# Substitutions in a nanobody designed against PhnF

The target was PhnF, a GntR-family transcriptional regulator of the phosphonate C-P lyase system, from the Terrabacteria group.

Target sequence: MYRRAPVPLYYQLKELIRDKIRSGEWAEGMRLPSERELCEQYGVSRMTVRQSITDLVHEGLLYREQGRGTFVRRARINQQLDRLTSFTEDMLNRGQTPNARVLSAGMCEADSMVAERLQLPPGQEVFRLYRLRTSDGEPLALELTHIYFPGCERLLEEDLEHNSLYVLLETKYGIALVEALQEVEAGLAGKEEANLLRISPGSPVLLTRRTTYTDHGHPVEYAVSTYRGDRYTFCTRLTREWR

Starting nanobody, numbered sequentially along the chain: QVQLVESGGGLVQAGGSLRLSCAASGNFRFINAMGWYRQTPGSQRELVATILYDFNGNAGNTNYVDSVKGRFTISGDNAKNTVYLQMSSLKPEDTAVYYCNLVAIVVGRPTYQRYWGQGTQVTVSS

Folding the sequences together gives this model.
Amino acid sequence: MYRRAPVPLYYQLKELIRDKIRSGEWAEGMRLPSERELCEQYGVSRMTVRQSITDLVHEGLLYREQGRGTFVRRARINQQLDRLTSFTEDMLNRGQTPNARVLSAGMCEADSMVAERLQLPPGQEVFRLYRLRTSDGEPLALELTHIYFPGCERLLEEDLEHNSLYVLLETKYGIALVEALQEVEAGLAGKEEANLLRISPGSPVLLTRRTTYTDHGHPVEYAVSTYRGDRYTFCTRLTREWR
Amino acid sequence: QVQLVESGGGLVQAGGSLRLSCAASGNFRFINAMGWYRQTPGSQRELVATILYDFNGNAGNTNYVDSVKGRFTISGDNAKNTVYLQMSSLKPEDTAVYYCNLVAIVVGRPTYQRYWGQGTQVTVSS
């Protein structure tokens, strides 16, 4: 920080904070020093600190939590909507380690929605899997998955925390997943969801409903997932009809 | 480009042994699984054995078709991107073309892809 530089002090402080974020000295999610601490550390006025912080909040690099302070905003994952990818594939392609915590797993009778989406008789027994999805230890999504194929109860024997479900289905069970219908809508995190995802109750979430089909056109998976709204942006490239 | 090179097939008497190997080359981001399938004329390819790799790249679960359990052993060498199939107590019904299979994410592709070798003939005489 240079009092005699040709640029305003608030701009200098902004760039200093931006540099600490980009270098990783201030990690994503870290709480910043208080306004008073920043004033003391850099020898600037409280108005200078407030202006710098407010500007960085408006730029999307920081956020405030009432009564808790100012924090470095975590970057959002740009989820491509134009390809069928699994959570595992998305994280591996980002150089991160995907994992899951299985919250429950077992056979259950399909409810009317699951039976409709999987094209099954009412009351058909299906494999139900509820997982907290993490990447490098950070909770990102809750996934409630229903699966049906003859012999699907054997999935209870599998390590679904450290292995890709899709790869397992293809290599052990001969089930190739080639197409999905996916719906996306906004929602709010309930108390249990918020606790598991480590967000505040009522935080925005992205809800997805995916029906995934085999190469023979049979629906095999119906997944309802809750993604952190502060961690995901859904993206697609759109083209106009050829002329 | 991804290439799978199989070796170790051939003719063997019933009760004998063979060891198949398959080396994968390519610009891999992650190898998800490697394995062996077999096919007789007029039939679909049948799974023989697979290795799934956990997210740290360690060989995890192995899986075998019932007809080869106790006779065949699949193993891997991650440093060489190579999988082996040790076949013992071979029977005439094990006669088939054996195909190496790789499931991997390659650099530049968003999803895993399946890759197949050209196949190696195993013939078990009675």
């Amino acid at each position: 920080m240079y009092r005699r530089a040709p640029v305003p002090l608030y701009y200098q402080l902004k760039e200093l904070i931006r540099d600490k974020i980009r270098s990783g000295e201030w990690a994503e999610g870290m709480r910043l020093p208080s306004e008073r601490e920043l004033c003391e550390q850099y020898g600037v006025s409280r108005m200078t600190v407030r202006q710098s912080i407010t500007d960085l909040v408006h730029e999307g690099l920081l956020y405030r939590e009432q009564g808790r302070g100012t924090f470095v905003r975590r970057a959002r994952i740009n989820q491509q909507l134009d390809r069928l990818t699994s959570f595992t594939e998305d994280m591996l392609n980002r150089g991160q380690t995907p994992n899951a915590r299985v919250l429950s797993a077992g056979m259950c009778e399909a409810d009317s929605m699951v039976a409709e989406r999987l094209q099954l008789p009412p009351g058909q027994e299906v494999f139900r899997l509820y997982r907290l999805r993490t990447s490098d230890g950070e909770p990102l999504a809750l996934e409630l998955t229903h699966i049906y194929f003859p012999g699907c109860e054997r999935l209870l024997e599998e390590d679904l925390e450290h292995n890709s479900l899709y790869v397992l289905l293809e290599t052990k069970y001969g089930i190739a997943l080639v197409e999905a219908l996916q719906e996306v809508e906004a929602g709010l995190a309930g108390k249990e969801e918020a606790n598991l995802l480590r967000i505040s109750p009522g935080s925005p979430v992205l809800l997805t409903r995916r029906t995934t089909y085999t190469d023979h056109g049979h629906p095999v998976e119906y997944a309802v997932s809750t993604y952190r709204g502060d961690r995901y942006t859904f993206c697609t490239r759109l083209t106009r009809e050829w002329r | 480009q991804v290439q799978l090179v199989e070796s170790g097939g051939g003719l063997v008497q019933a009760g004998g042994s063979l060891r198949l190997s398959c080396a994968a080359s390519g610009n891999f981001r992650f190898i998800n699984a490697m394995g062996w399938y077999r096919q007789t004329p007029g039939s679909q390819r049948e799974l023989v054995a697979t290795i799934l790799y956990d997210f740290n790249g360690n060989a995890g679960n192995t899986n075998y078709v019932d007809s080869v359990k106790g006779r065949f052993t699949i193993s891997g060498d991650n440093a060489k991107n190579t999988v082996y199939l040790q076949m013992s107590s071979l029977k005439p019904e094990d006669t088939a073309v054996y195909y190496c299979n790789l499931v991997a994410i390659v650099v530049g592709r968003p999803t895993y892809q399946r890759y197949w070798g050209q196949g190696t003939q195993v013939t078990v005489s009675s």

All structures and outcomes below were predicted by computation, and none was measured in an assay.

## Trial 1. P110G+T111I

In the binder's CDR3, P110 packed against target R83 and hydrogen-bonded through its backbone to target N93, while T111 lay against target T85 and E89. Predicted binding of the P110G+T111I variant was impaired, so the starting design remained the parent sequence. Isoleucine kept the threonine's contacts, but glycine lost R83, and binder R29 lost a hydrogen bond to target N93. Glycine may have loosened the loop, or isoleucine may have suited its polar surroundings poorly.

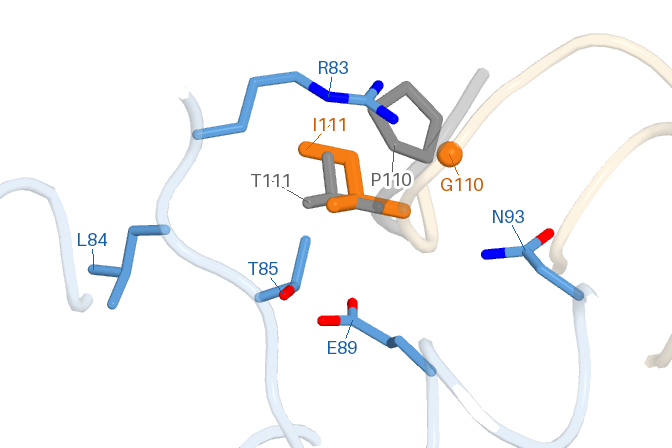
P110G+T111I near target R83, T85, E89 and N93, with old side chains in gray, new ones in orange and target residues in blue. Only one of the repeated predictions is pictured each time, with dashes for its possible hydrogen bonds; the discussion ignores those that don't recur across predictions.

## Trial 2. N56A+T111P

Binder N56, in CDR2, only grazed target T97, whereas T111 rested on target T85 and E89. Modelled engagement of the target by N56A+T111P waned sharply, and the pair was discarded. The variant could not be placed reliably on the target. Proline may have distorted CDR3, although the alanine could also have contributed.

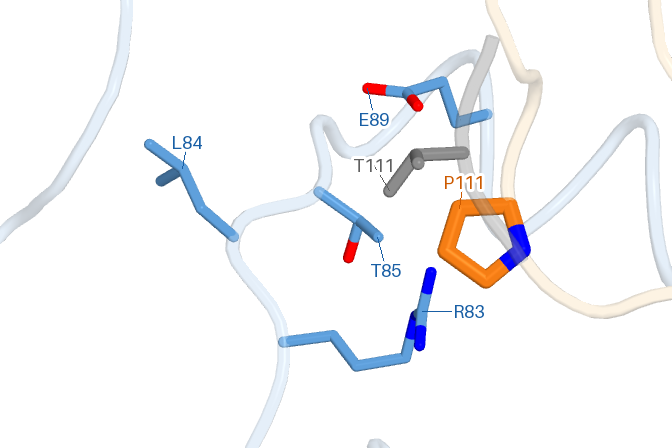
T111P beside target R83, L84, T85 and E89.

## Trial 3. D54A+R114Y

Binder D54, in CDR2, brushed target H162 and N163, and R114, in CDR3, formed a salt bridge with target E170. The D54A+R114Y variant's predicted grip was about the same as before, and the parent sequence was retained. Alanine made similarly faint contact, while tyrosine packed against and hydrogen-bonded to E170, apparently standing in for the salt bridge. Other hydrogen bonds came and went, the losses including that between binder R29 and target N93.

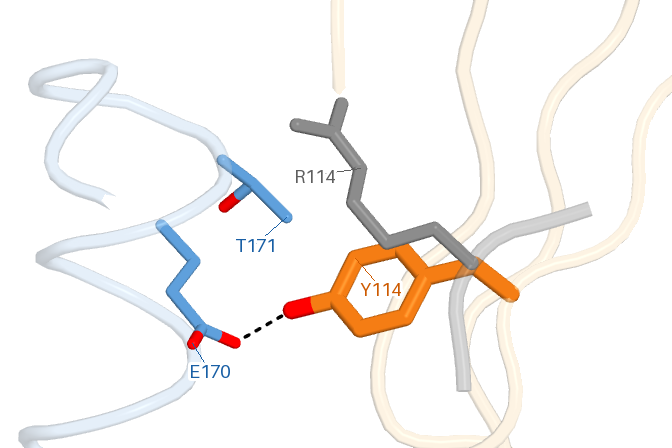
R114Y beside target E170 and T171.

## Trial 4. F55R+R114E

Binder F55, in CDR2, nestled among target T88, P98, H162, N163 and S164, while R114 paired with target E170. Computed binding of F55R+R114E was severely impaired, and neither substitution was kept. No dependable complex emerged. Arginine would bring charge into a site that had held a hydrophobic ring, and glutamate would face the like charge of E170; either could have been responsible.

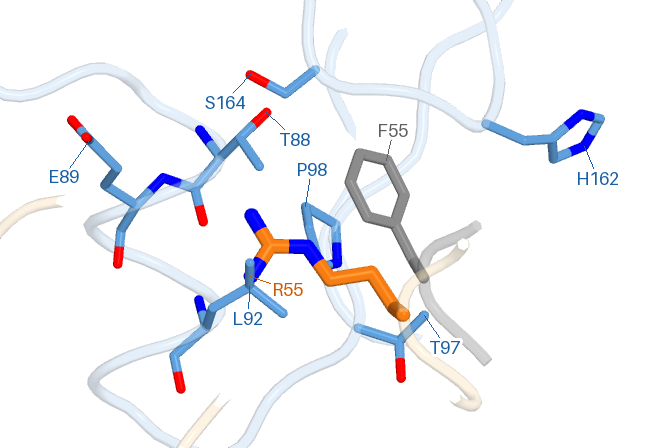
F55R, with the variant laid onto the earlier design's pose, among target T88, L92, P98, H162 and S164.

## Trial 5. I105L+P110N

In CDR3, binder I105 packed against E89 and L92 of a target helix, and P110 contacted target R83 and N93. Predicted engagement by I105L+P110N waned, leaving the parent sequence in place. Both new residues preserved these contacts, and the bond lost from binder R29 to target N93 had also vanished without net cost in trial 3. The contacts therefore explained little. As in trial 1, proline's rigidity may have been missed.

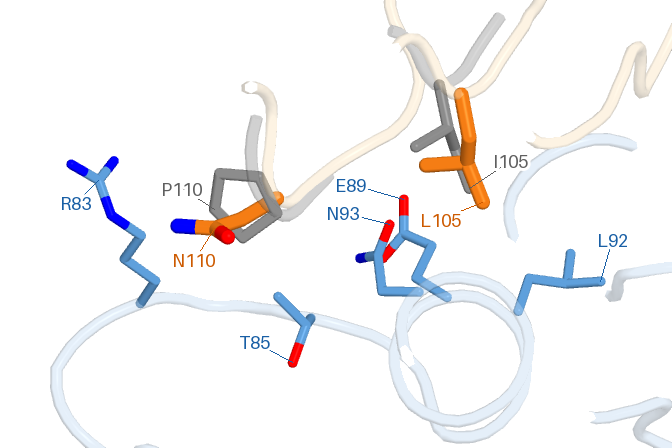
I105L+P110N near target R83, E89, L92 and N93.

## Trial 6. L52P+Y112I

Binder L52, in CDR2, lightly touched target N163, L168 and T171. Y112, in CDR3, packed against target E89, Y166, V167 and E170 and hydrogen-bonded to all but the valine. The modelled grip of L52P+Y112I was far looser, and it was rejected. Its placement on the target was uncertain. Proline may have disrupted the backbone entering CDR2, while isoleucine could not supply the tyrosine's side-chain hydrogen bonds.

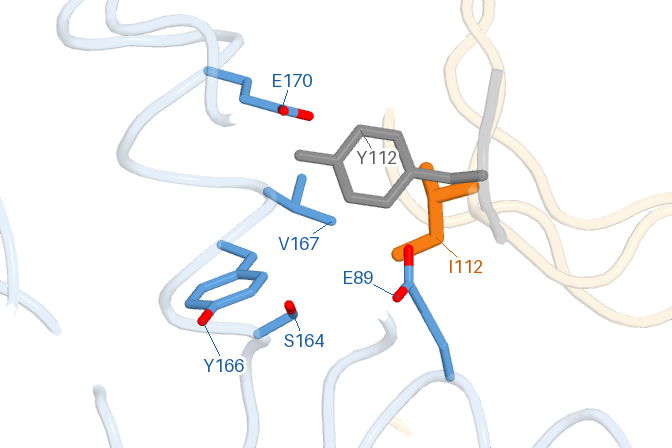
Y112I near target E89, Y166, V167 and E170.

## Trial 7. Y112T+R114Q

Binder Y112 reached from target E89 to E170, the latter also being the salt-bridge partner of binder R114. Binding of Y112T+R114Q was predicted to be impaired, and the parent sequence stood. Threonine hydrogen-bonded to E89 through both backbone and side chain, but glutamine found no stable partner. Releasing E170 at both positions together probably outweighed the threonine's new bond.

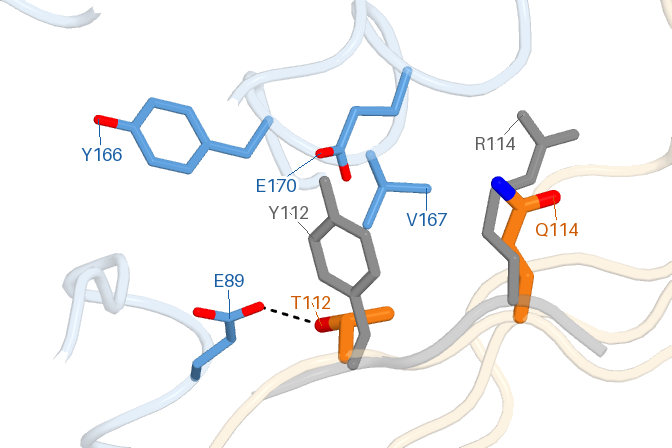
Y112T+R114Q near target E89, Y166, V167 and E170.

## Trial 8. R29M

Binder R29, in CDR1, packed against and hydrogen-bonded to target N93. Computed engagement by R29M waned, so arginine was retained. Methionine preserved the packing but not the hydrogen bond. Since that bond had seemed dispensable in trial 3, arginine's charge or general polarity may also have mattered.

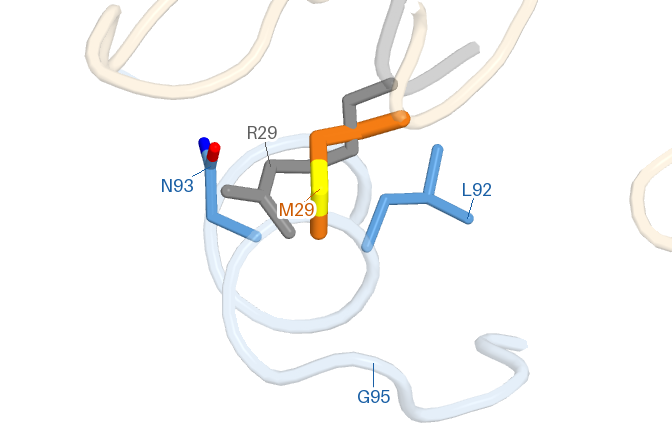
R29M beside target L92, N93 and G95.

## Trial 9. V103L+Y112L

In CDR3, binder V103 and Y112 both rested on target V167, with the tyrosine also bonding to target E89, Y166 and E170. The predicted grip of V103L+Y112L was much looser, and the pair was dropped. No trustworthy binding arrangement was found. A larger residue at 103 may have crowded V167, and leucine at 112 offered no polar group to the nearby glutamates.

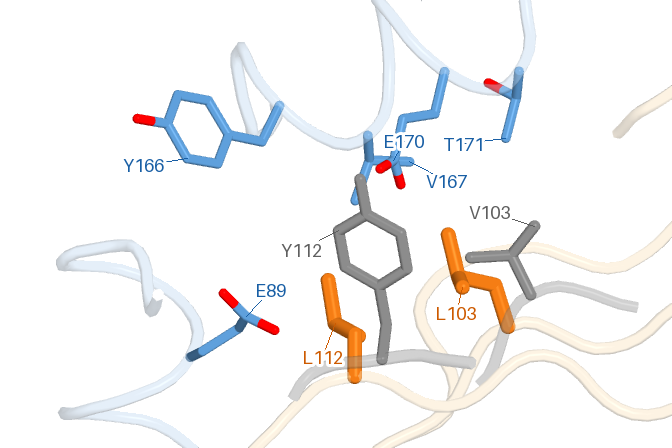
V103L+Y112L near target E89, V167, E170 and T171.

## Trial 10. T50L

Binder T50, at the start of CDR2, made only marginal contact with target T171. Predicted binding of T50L was improved, and it became the parent sequence. Leucine itself merely brushed target T171 and K172. However, binder framework residue N63 gained a hydrogen bond to K172, and binder R114 exchanged its salt bridge and packing with target E170 for a hydrogen bond to that residue's backbone. The benefit was probably indirect, arising from a small adjustment against this helix.

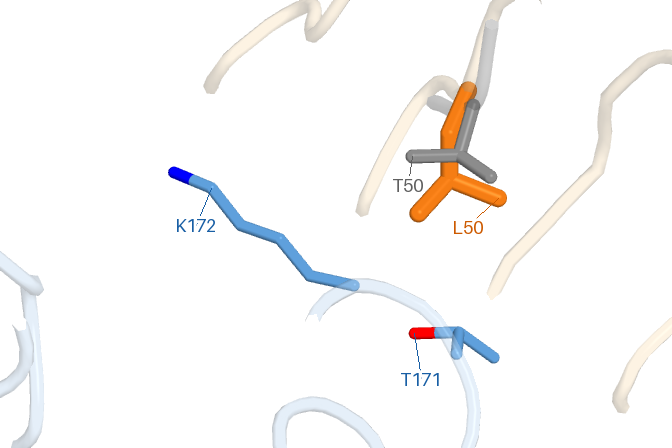
T50L beside target T171 and K172.

## Trial 11. A33F+L52Y

Binder A33, in CDR1, just reached target V167, and L52 now packed against target L168. Modelled engagement by A33F+L52Y waned drastically, so the T50L parent sequence was kept. The variant had no convincing position on the target. Two aromatic rings probably demanded more room than this helix face allowed, though their separate effects were unresolved.

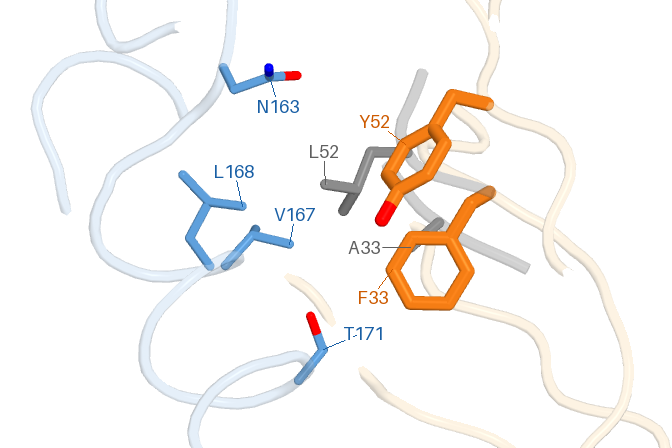
A33F+L52Y near target N163, V167, L168 and T171.

## Trial 12. F55G+Y112I

Binder F55 packed among target T88, P98, N99 and H162 to S164, with a backbone-to-backbone hydrogen bond to H162. Y112 still spanned target E89, Y166, V167 and E170. The computed grip of F55G+Y112I was looser, and neither substitution was adopted. Glycine only skimmed the site and lost the backbone bond, while isoleucine held E89 alone. The lost packing plausibly explained the decline. That Y112I allowed a defined complex here hinted that L52P had been the more disruptive change in trial 6.

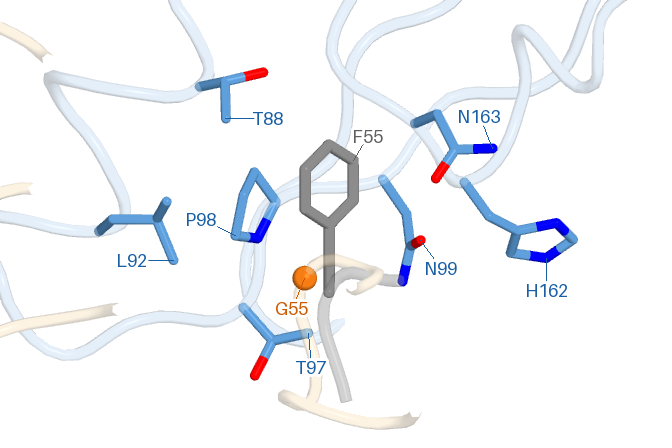
F55G near target T88, L92, P98, H162 and N163.

## Trial 13. D54N+F55L

In CDR2, binder D54 lay at the fringe of target H162 and N163, and F55 filled the adjoining site by target T88 and P98. Predicted binding of D54N+F55L was improved, and both substitutions joined T50L in the parent sequence. Asparagine packed against H162. Leucine gave up target N99 and S164 but kept T88, P98, H162, N163 and the backbone bond, so an aromatic ring was apparently unnecessary. Removing the charge near target D159 may have helped, although D54A had brought no net gain in trial 3.

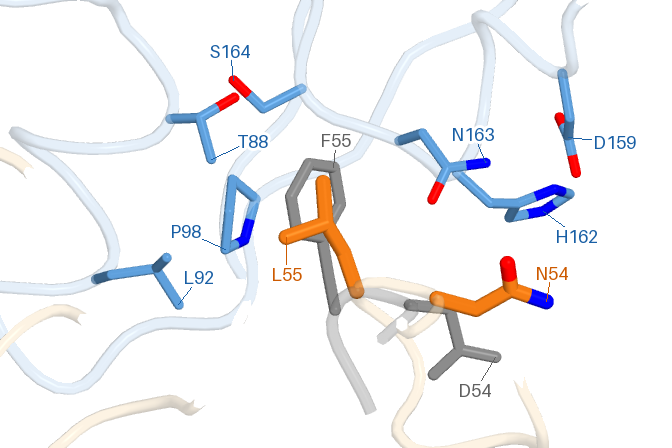
D54N+F55L near target T88, P98, D159, H162 and N163.

## Trial 14. A33P

Binder A33 offered only a methyl group at the edge of target V167. Predicted engagement by A33P waned steeply, and alanine was retained. Proline packed against target V167 and T171, but binder N32 and V103 lost V167, and binder L55 lost target P98. Despite some new contacts elsewhere, its ring seemed to have displaced useful packing or strained CDR1. Together with trial 11, this suggested little tolerance for bulk here.

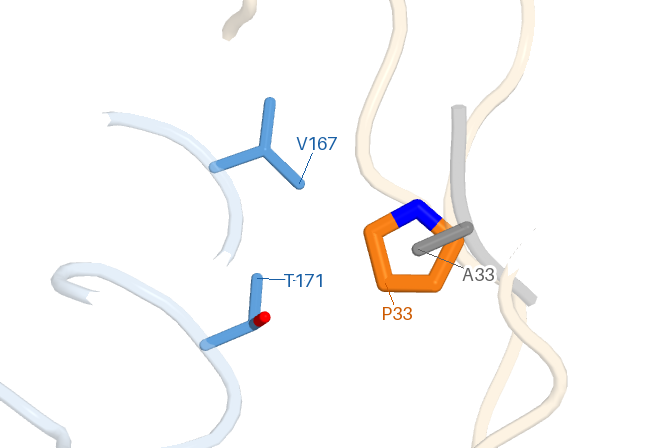
A33P beside target V167 and T171.

## Trial 15. T111N+Y112N

In the current parent sequence, binder T111 packed only against target E89. Y112 retained packing on target E89 and V167 and a backbone bond to E89, but no longer bonded to target Y166 or E170. The modelled grip of T111N+Y112N was tighter, and both substitutions were carried forward. Both asparagine side chains hydrogen-bonded to E89, and N111 also bonded to the backbone of target L84. Binder Y53, N54 and N61 gained hydrogen bonds to target N163. This wider network probably accounted for the gain, since threonine at 112 had also bonded to E89 in a variant that fared worse.

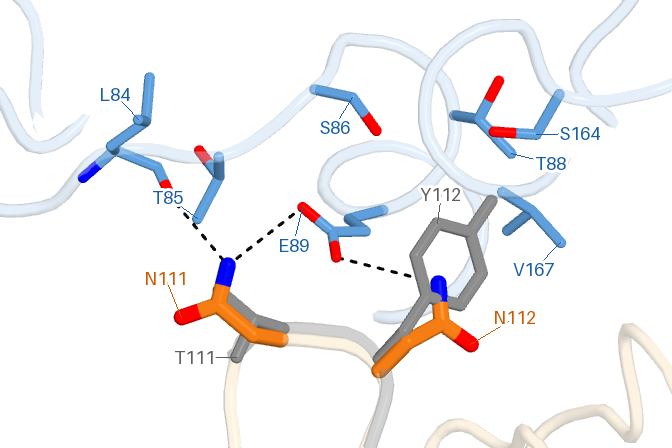
T111N+Y112N near target L84, T85, E89 and V167.

## Trial 16. N54V+L55I

Binder N54 packed against target H162 and hydrogen-bonded to target N163. L55 contacted both, along with target T88 and P98, and formed the backbone bond to H162. Computed binding of N54V+L55I was impaired, and the pair was discarded. Valine kept H162 but lost the N163 bond, while isoleucine packed only against target L92 and P98 and lost the backbone bond. Side chains branching close to the backbone may have fitted this target loop poorly.

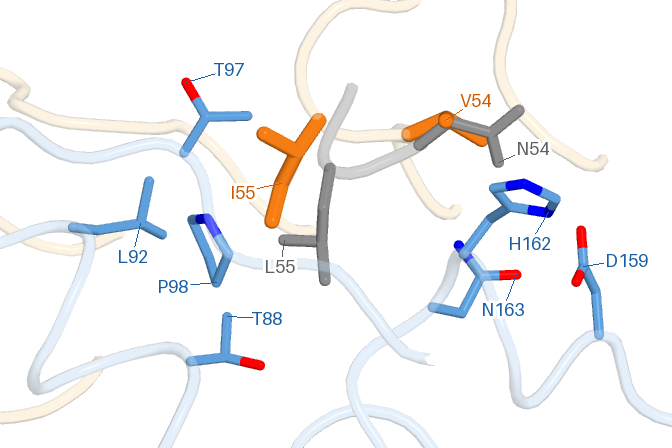
N54V+L55I near target L92, P98, H162 and N163.

## The final design and the target's preferences

The best design, from trial 15, carried T50L+D54N+F55L+T111N+Y112N. It was predicted to bind far better than the starting nanobody, with a confidently modelled interface.

Final sequence: QVQLVESGGGLVQAGGSLRLSCAASGNFRFINAMGWYRQTPGSQRELVALILYNLNGNAGNTNYVDSVKGRFTISGDNAKNTVYLQMSSLKPEDTAVYYCNLVAIVVGRPNNQRYWGQGTQVTVSS

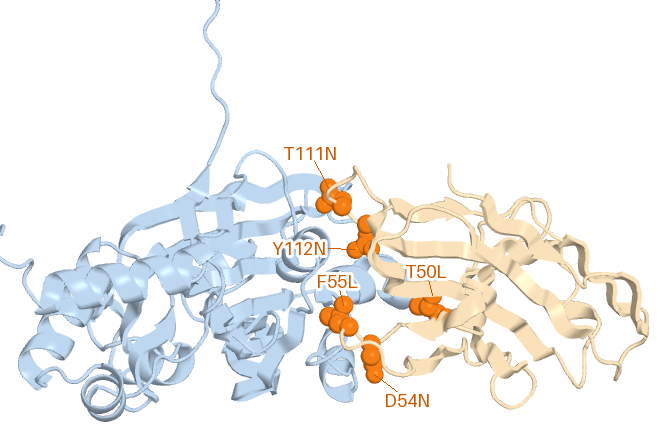
The whole final complex, with the target in pale blue, the binder in pale orange and side chains differing from the start as orange spheres.

The predictions favored two polar anchors: asparagines at binder positions 111 and 112 bonding to target E89, and binder N54, N61 and the Y53 backbone bonding to target N163. Beside the latter, the site formed by target T88, P98 and H162 suited a hydrophobic residue at binder position 55, with leucine in the best design. These assignments rested on paired substitutions.

Along the target helices, the models favored leucine at binder position 50 near T171 and K172, and retention of binder A33 and V103 by V167, F30 and I105 by L92, and R29 and P110 by N93. Target E170 appeared to suit a hydrogen-bond donor of long reach, such as arginine or tyrosine, at binder position 114.

The predictions disfavored proline at binder position 33 and methionine at 29. Less certainly, because the changes came in pairs, they argued against new prolines at 52 or 111, added bulk facing target V167 and L168, glycine, arginine or isoleucine at 55, aliphatic residues at 112, and negative charge opposite target E170.